Mutations in a minibinder against a Bacillales stress responsive protein

The target is a stress responsive protein from Bacillales.

Target sequence: MNTSNIKHMVVFKLHGGKNNANAEQFLKISEEELTTIPGVEQFEVLRQVSAKADYDYGFSMVFANQAAYEAYNNHPVHTQYVAERWMKEVSSFQEIDFQIFE

Starting binder sequence: MSESEKEKLKKRVRNFLKGYEEAGMTDSKLYKFVKKLFEALENDDPSFLYYLIYFEAILSNRI

A model of the two together, with the target as the first chain:
Amino acid sequence: MNTSNIKHMVVFKLHGGKNNANAEQFLKISEEELTTIPGVEQFEVLRQVSAKADYDYGFSMVFANQAAYEAYNNHPVHTQYVAERWMKEVSSFQEIDFQIFE
Amino acid sequence: MSESEKEKLKKRVRNFLKGYEEAGMTDSKLYKFVKKLFEALENDDPSFLYYLIYFEAILSNRI
Repeated sequence: MNTSNIKHMVVFKLHGGKNNANAEQFLKISEEELTTIPGVEQFEVLRQVSAKADYDYGFSMVFANQAAYEAYNNHPVHTQYVAERWMKEVSSFQEIDFQIFE
Repeated sequence: MSESEKEKLKKRVRNFLKGYEEAGMTDSKLYKFVKKLFEALENDDPSFLYYLIYFEAILSNRI
């Protein structure tokens, strides 16, 4: 990963938290849909393991640069996913984006 | 809203719709909703604000 790469992360909670009966399906479908978008690299589905954190799940992915990240955000598959799945099932989230410090 | 700001908004909305059309996603409820936003802007219909609020909410989710 070079200094232009963006590590894009989101940490989130589903409605009902860890008791959401559809969590595995939501995570699986999210990975299937979002990884079809050009420029998505190293997609990972993450489980919270800190007792101090308020978010139960996460996604992480890498984009080559800012332009690839903007194309992802504007992609029809992404905006469709946001409207039809994310906004209906996610109760809270935090977006976290990093580049290599150097 | 100025005519310059309105034309910039129309272009953003048209580009959004074009992306869906090129992807073959014109059956989407979101596409049809945003198409109504574009039509309201074209007709100077003040109801465009109703559609714009949701459009901006979708775009603000940078997940």

All structures and outcomes described here are computed predictions that no experiment has checked.

The first variant carries L30V, in the binder's second helix, where Leu30 rests against target Thr79. Predicted binding is improved over the starting design, and this variant becomes the reference, the design on which further mutations are made and judged. Val30 lies against target Glu84 instead. Binder Arg62 gains a backbone hydrogen bond to target Tyr69, while the first helix loses some contact with target Pro76. The shorter side chain may let the binder settle differently along the target helix.

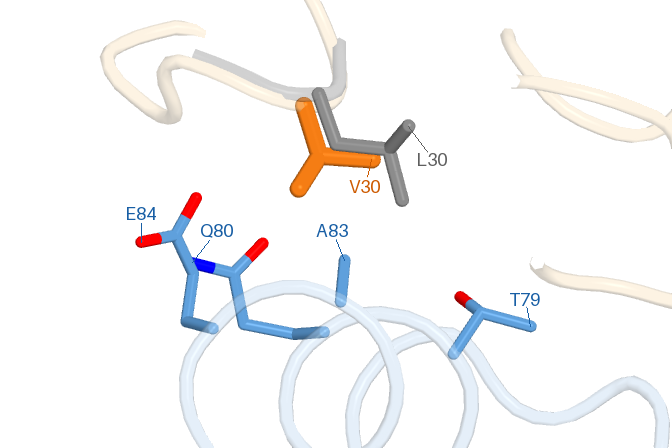
L30V beside target Thr79, Gln80, Ala83 and Glu84, with the old side chain in gray, the new one in orange and target residues in blue. Dashes in these pictures mark polar contacts in a single prediction; some don't hold up in repeat predictions, and the text doesn't count them.

A23L/M25H/I58M alters three parts of the binder. Ala23, in the first helix, grazes target Pro76; Met25, in the following loop, sits on target Pro76 and Gln80; and Ile58, in the third helix, covers target Thr79, Val82 and Ala83. The calculation strongly disfavors this combination. It yields no reliable placement of the binder, so there are no new contacts to read. Crowding near the proline or poorer nonpolar packing could be responsible.

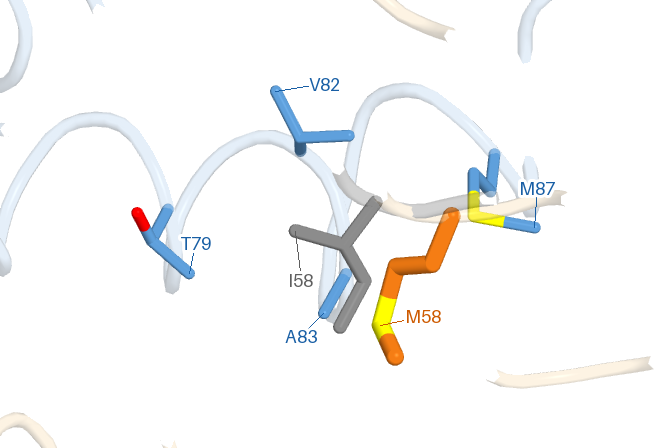
I58M with target Thr79, Val82, Ala83 and Met87.

In G19A/S28A/I63V, the first-helix Gly19 starts out only brushing target Pro76, and the loop residue Ser28 hydrogen bonds to target Gln80. The binder's terminal Ile63 nestles among target Val10, Tyr81, Val82, Trp86 and Phe93, its backbone bonded to target His8 and Tyr72. Together the mutations are predicted to boost binding, and all three enter the reference.

Ala19 now presses on target Pro76, and Ala28 gives up the serine's hydrogen bond. Val63 no longer reaches target Val10 or Phe93 but adds a backbone hydrogen bond to His78. Binder Lys29 also gains a backbone bond to target Glu84. A smaller terminal side chain may seat the backbone better, though no single mutation can be credited.

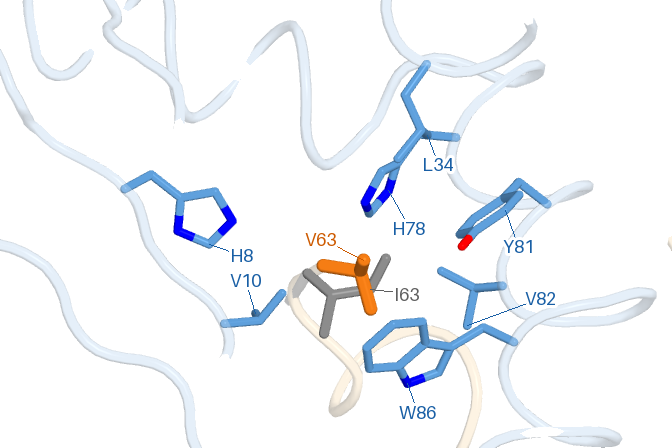
I63V among target His8, Val10, Leu34, His78, Tyr81, Val82 and Trp86.

A28T/L59E/R62Y replaces Ala28, lightly touching target Gln80 and Glu84; third-helix Leu59, just reaching target Asn73; and Arg62 in the binder's tail. The arginine lies along target Tyr69, Asn73 and Glu95, hydrogen bonding to the tyrosine and forming a salt bridge with the glutamate. Predicted binding is sharply reduced. Tyr62 still meets target Asn73 and Glu95 but has no charge to pair, and Glu59 finds no lasting partner. Thr28 leans on target Gln80, while neighboring Lys29 loses its backbone bond to target Glu84. Either the lost salt bridge or the disturbed loop could explain the drop.

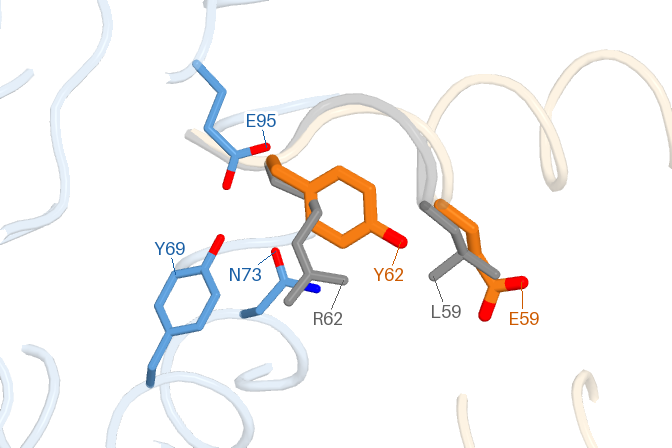
R62Y and L59E near target Tyr69, Asn73 and Glu95.

Y20F/M25V/A28L concerns the first helix and its loop. Tyr20 hydrogen bonds to target Thr79 and to the backbone of Pro76 and Gln80, Met25 covers target Pro76, Val77 and Gln80, and Ala28 skims target Gln80 and Glu84. This set is expected to hurt binding badly, and the model cannot place the binder with confidence. Phenylalanine lacks the hydroxyl that tyrosine uses for hydrogen bonding, a plausible cause, but the loop mutations may matter as much.

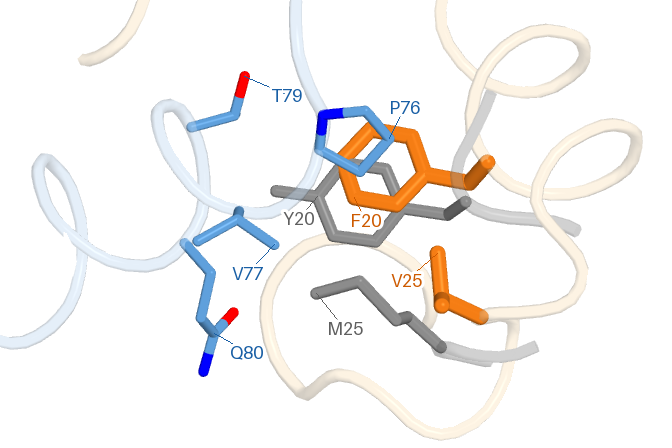
Y20F and M25V with target Pro76, Val77, Thr79 and Gln80.

V30Y returns to the second helix, where Val30 now fits against target Gln80 and Ala83 and makes a backbone hydrogen bond to Glu84. The mutation is computed to be highly unfavorable. Tyr30 contacts target Thr79 and Ala83, and both it and binder Lys29 lose their backbone bonds to target Glu84. Leucine also reached Thr79 and fared worse than valine, which suggests that bulk here holds the helix out of position.

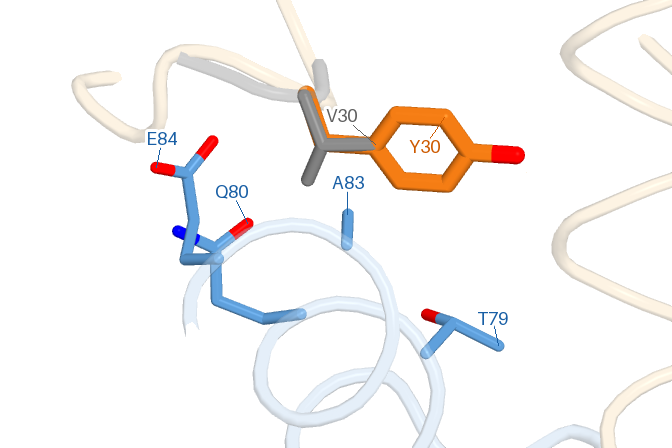
V30Y beside target Thr79, Gln80, Ala83 and Glu84.

Y54I changes a third-helix tyrosine that makes only glancing contact with target Ala83 and Met87. Predicted binding is essentially unchanged, so the reference keeps Tyr54. Ile54 has no consistent contact with the target, and there was probably little to lose.

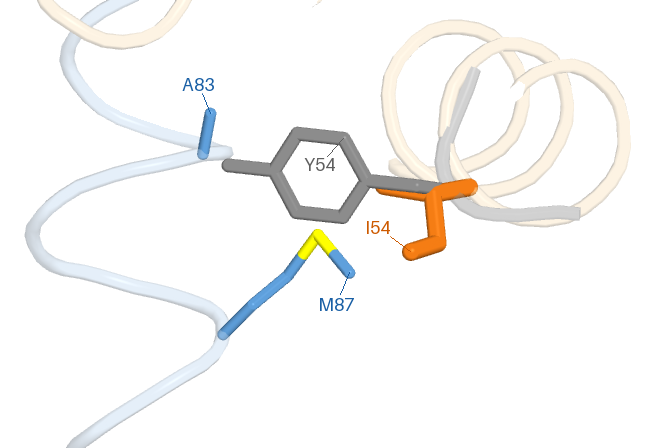
Y54I near target Ala83 and Met87.

N61L/R62Y alters adjacent tail residues. Asn61 sits against target Val82, Trp86 and Phe93 and hydrogen bonds to the tryptophan, while Arg62 holds its salt bridge to target Glu95 and its hydrogen bond to Tyr69. The pair is predicted to diminish binding. Leu61 lies on target Val82, Met87 and Phe93. Tyr62 rests on target Tyr69 and Asn73 and makes backbone bonds to His8 and Glu95. The missing salt bridge, shared with the earlier Tyr62 variant, is a reasonable suspect, although neither variant isolates it.

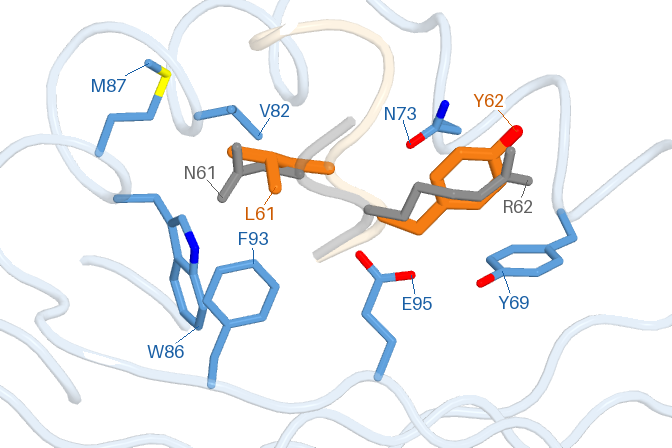
N61L and R62Y with target Tyr69, Asn73, Val82, Trp86, Met87, Phe93 and Glu95.

Y54K puts a positive charge where Tyr54 grazes target Ala83 and Met87. The calculation has no clear preference, and the reference stands. Like isoleucine, lysine forms no persistent contact, consistent with a position at the rim of the interface where a charge can stay in water.

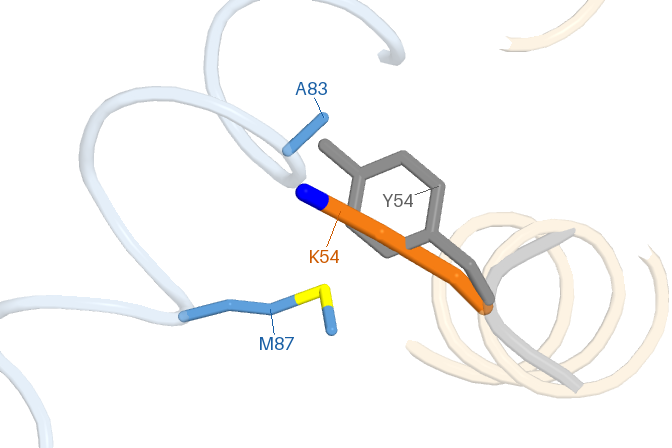
Y54K near target Ala83 and Met87.

A57M/N61I replaces third-helix Ala57, which scarcely reaches target Met87, and Asn61, with its contacts to target Val82, Trp86 and Phe93. The variant is favored by the calculation and becomes the reference. Both new side chains press on target Met87, and Ile61 also covers Val82 and Phe93. Binder Arg62 gains a backbone bond to target His8. Burying more of this nonpolar patch probably outweighs the lost hydrogen bond to Trp86, though each mutation's share is unknown.

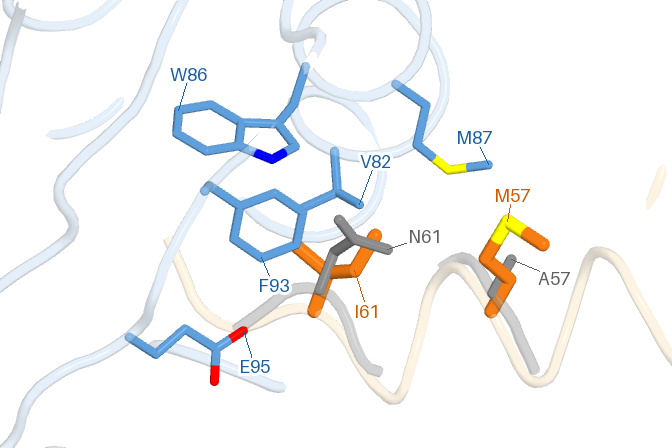
N61I and A57M with target Val82, Trp86, Met87, Phe93 and Glu95.

K29S acts near the start of the second helix. Lys29 bonds through its backbone to target Glu84, and its positive charge lies close to that of target Lys88. Predicted binding is reduced. Ser29 retains only a faint contact with Glu84, so losing the hydrogen bond may cost more than relieving the charge repulsion gains.

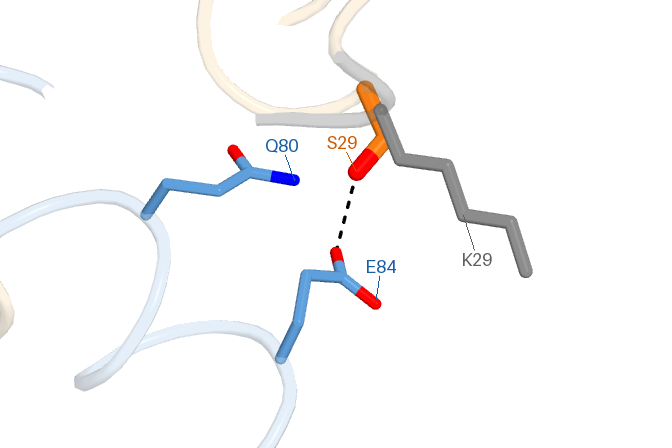
K29S beside target Gln80 and Glu84.

I61G removes the tail side chain that covers target Val82, Met87 and Phe93. This mutation is expected to hurt. Gly61 merely brushes target Asn73, His78, Val82 and Phe93, and farther away binder Lys29 loses its bond to target Glu84. Glycine likely leaves the nonpolar patch exposed and makes the tail more flexible.

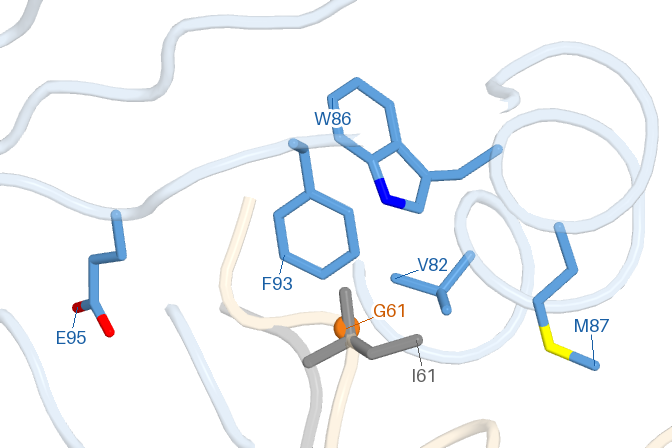
I61G with target Val82, Trp86, Met87, Phe93 and Glu95.

Y54E/M57K introduces charges at two third-helix positions that both now lean on target Met87. Computed binding stays about level, and neither mutation is kept. Glu54 hardly touches that methionine, but Lys57 still lies against it and binder Ile58 joins in. The hydrocarbon stretch of lysine can plausibly stand in for Met57.

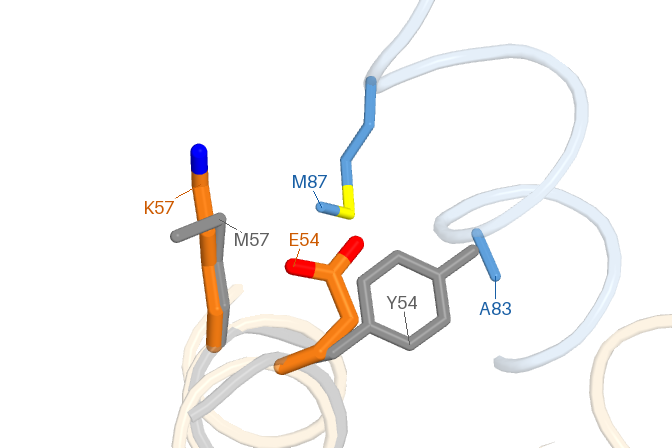
Y54E and M57K near target Ala83 and Met87.

A23M/R62L/V63N changes Ala23, at the edge of target Pro76, and the end of the tail. Arg62 lies on target Asn73 and Glu95, with backbone bonds to His8 and Glu95. Val63 sits among target Phe59, Tyr81 and Trp86, with backbone bonds to target His8, Tyr72 and His78. The variant is heavily disfavored by the calculation, and no dependable complex emerges. Placing a polar amide in an aromatic pocket is likely costly, but the other two mutations cannot be excluded.

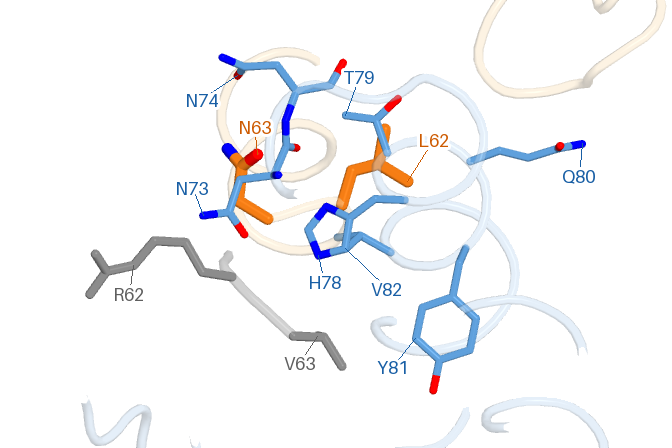
V63N and R62L, with the variant laid onto the reference's pose, near target Asn73, His78, Tyr81 and Val82.

A28I/V63L enlarges two nonpolar residues: Ala28, now resting on target Gln80, and Val63, in the pocket of target Phe59, Tyr81 and Trp86. Predicted binding falls steeply. Leu63 keeps the backbone bonds and trades target Phe59 for Val82. Ile28 only skims target Gln80, and binder Lys29 and Val30 both lose their backbone bonds to target Glu84. The resemblance to V30Y suggests crowding around the loop, though the larger terminal residue may contribute.

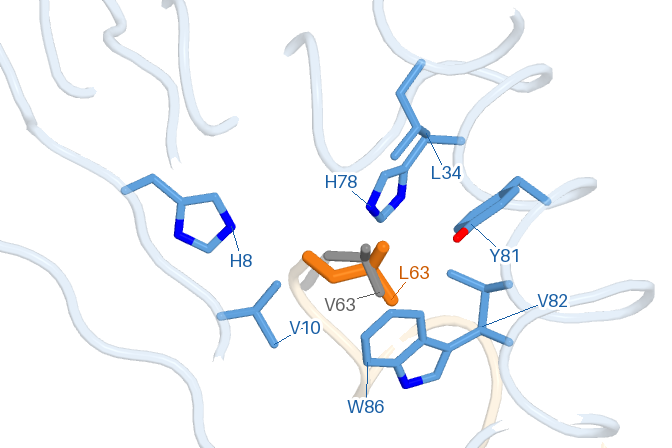
V63L among target His8, Val10, Leu34, His78, Tyr81, Val82 and Trp86.

S4G lies early in the first helix, where Ser4 has no regular contact with the target. It is expected neither to help nor to hurt, and is not retained. Gly4 is equally uninvolved, presumably because it is too remote from the interface.

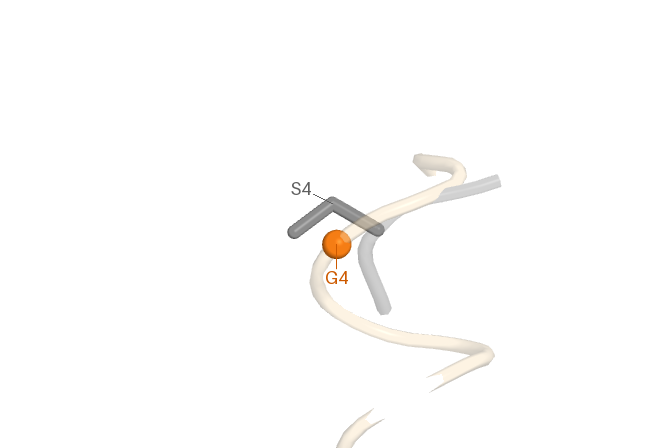
S4G, with no target residue close enough to be drawn.

K29S/S47A again replaces Lys29, bonded to target Glu84 and close to Lys88, along with third-helix Ser47, which has no lasting target contact. Predicted binding is about unchanged, so the reference stays. Ala47 makes no steady contact either, but this time Ser29 hydrogen bonds to target Gln80 and Glu84, and the backbone bond of binder Val30 moves to Gln80. These bonds may make up for the loss seen with K29S alone. The contacts do not explain how S47A would bring that about.

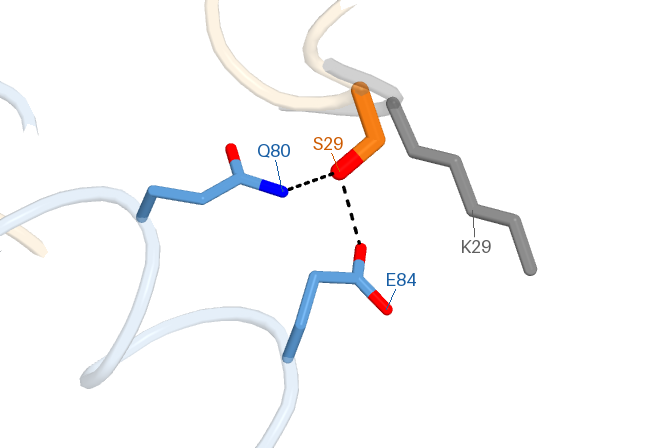
K29S, in the K29S/S47A variant, beside target Gln80 and Glu84.

The best design overall is the reference established by A57M/N61I. It carries G19A/S28A/L30V/A57M/N61I/I63V, its interface is modelled with confidence, and its predicted binding is greatly improved over the start.

Final binder sequence: MSESEKEKLKKRVRNFLKAYEEAGMTDAKVYKFVKKLFEALENDDPSFLYYLIYFEMILSIRV

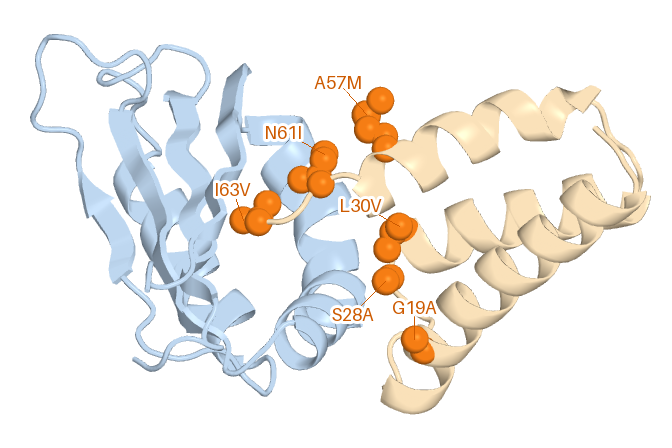
The whole final complex, with the target in pale blue, the binder in pale orange and side chains that differ from the start as orange spheres.

The predictions favor a binder that fits closely along the target's helical surface from Pro76 to Met87. Binder Phe16, Ala19, Tyr20 and Met25 cover the stretch from Pro76 to Gln80, with the tyrosine supplying hydrogen bonds, and binder Ile58 covers target Thr79 and Ala83. Compact residues, alanine at binder position 28 and valine at 30, appear to let the backbone bond to target Glu84.

In the tail, the predictions favor a nonpolar side chain such as isoleucine at 61 for target Val82, Met87 and Phe93, arginine at 62 beside target Glu95, and valine at 63 in the aromatic pocket, its backbone bonded to target His8, Tyr72 and His78. Binder positions 4 and 54 tolerate the substitutions tried, and 57 accepts a long side chain, whether methionine or lysine.

The clearest things to avoid, each computed as a single mutation, are a bulky residue at 30 and glycine at 61; serine at 29 gives mixed results. The predictions also argue against enlarging binder residues 23 or 28, removing the Tyr20 hydroxyl, replacing Met25 or Arg62, and making residue 63 larger or polar, although that evidence comes only from combined mutations.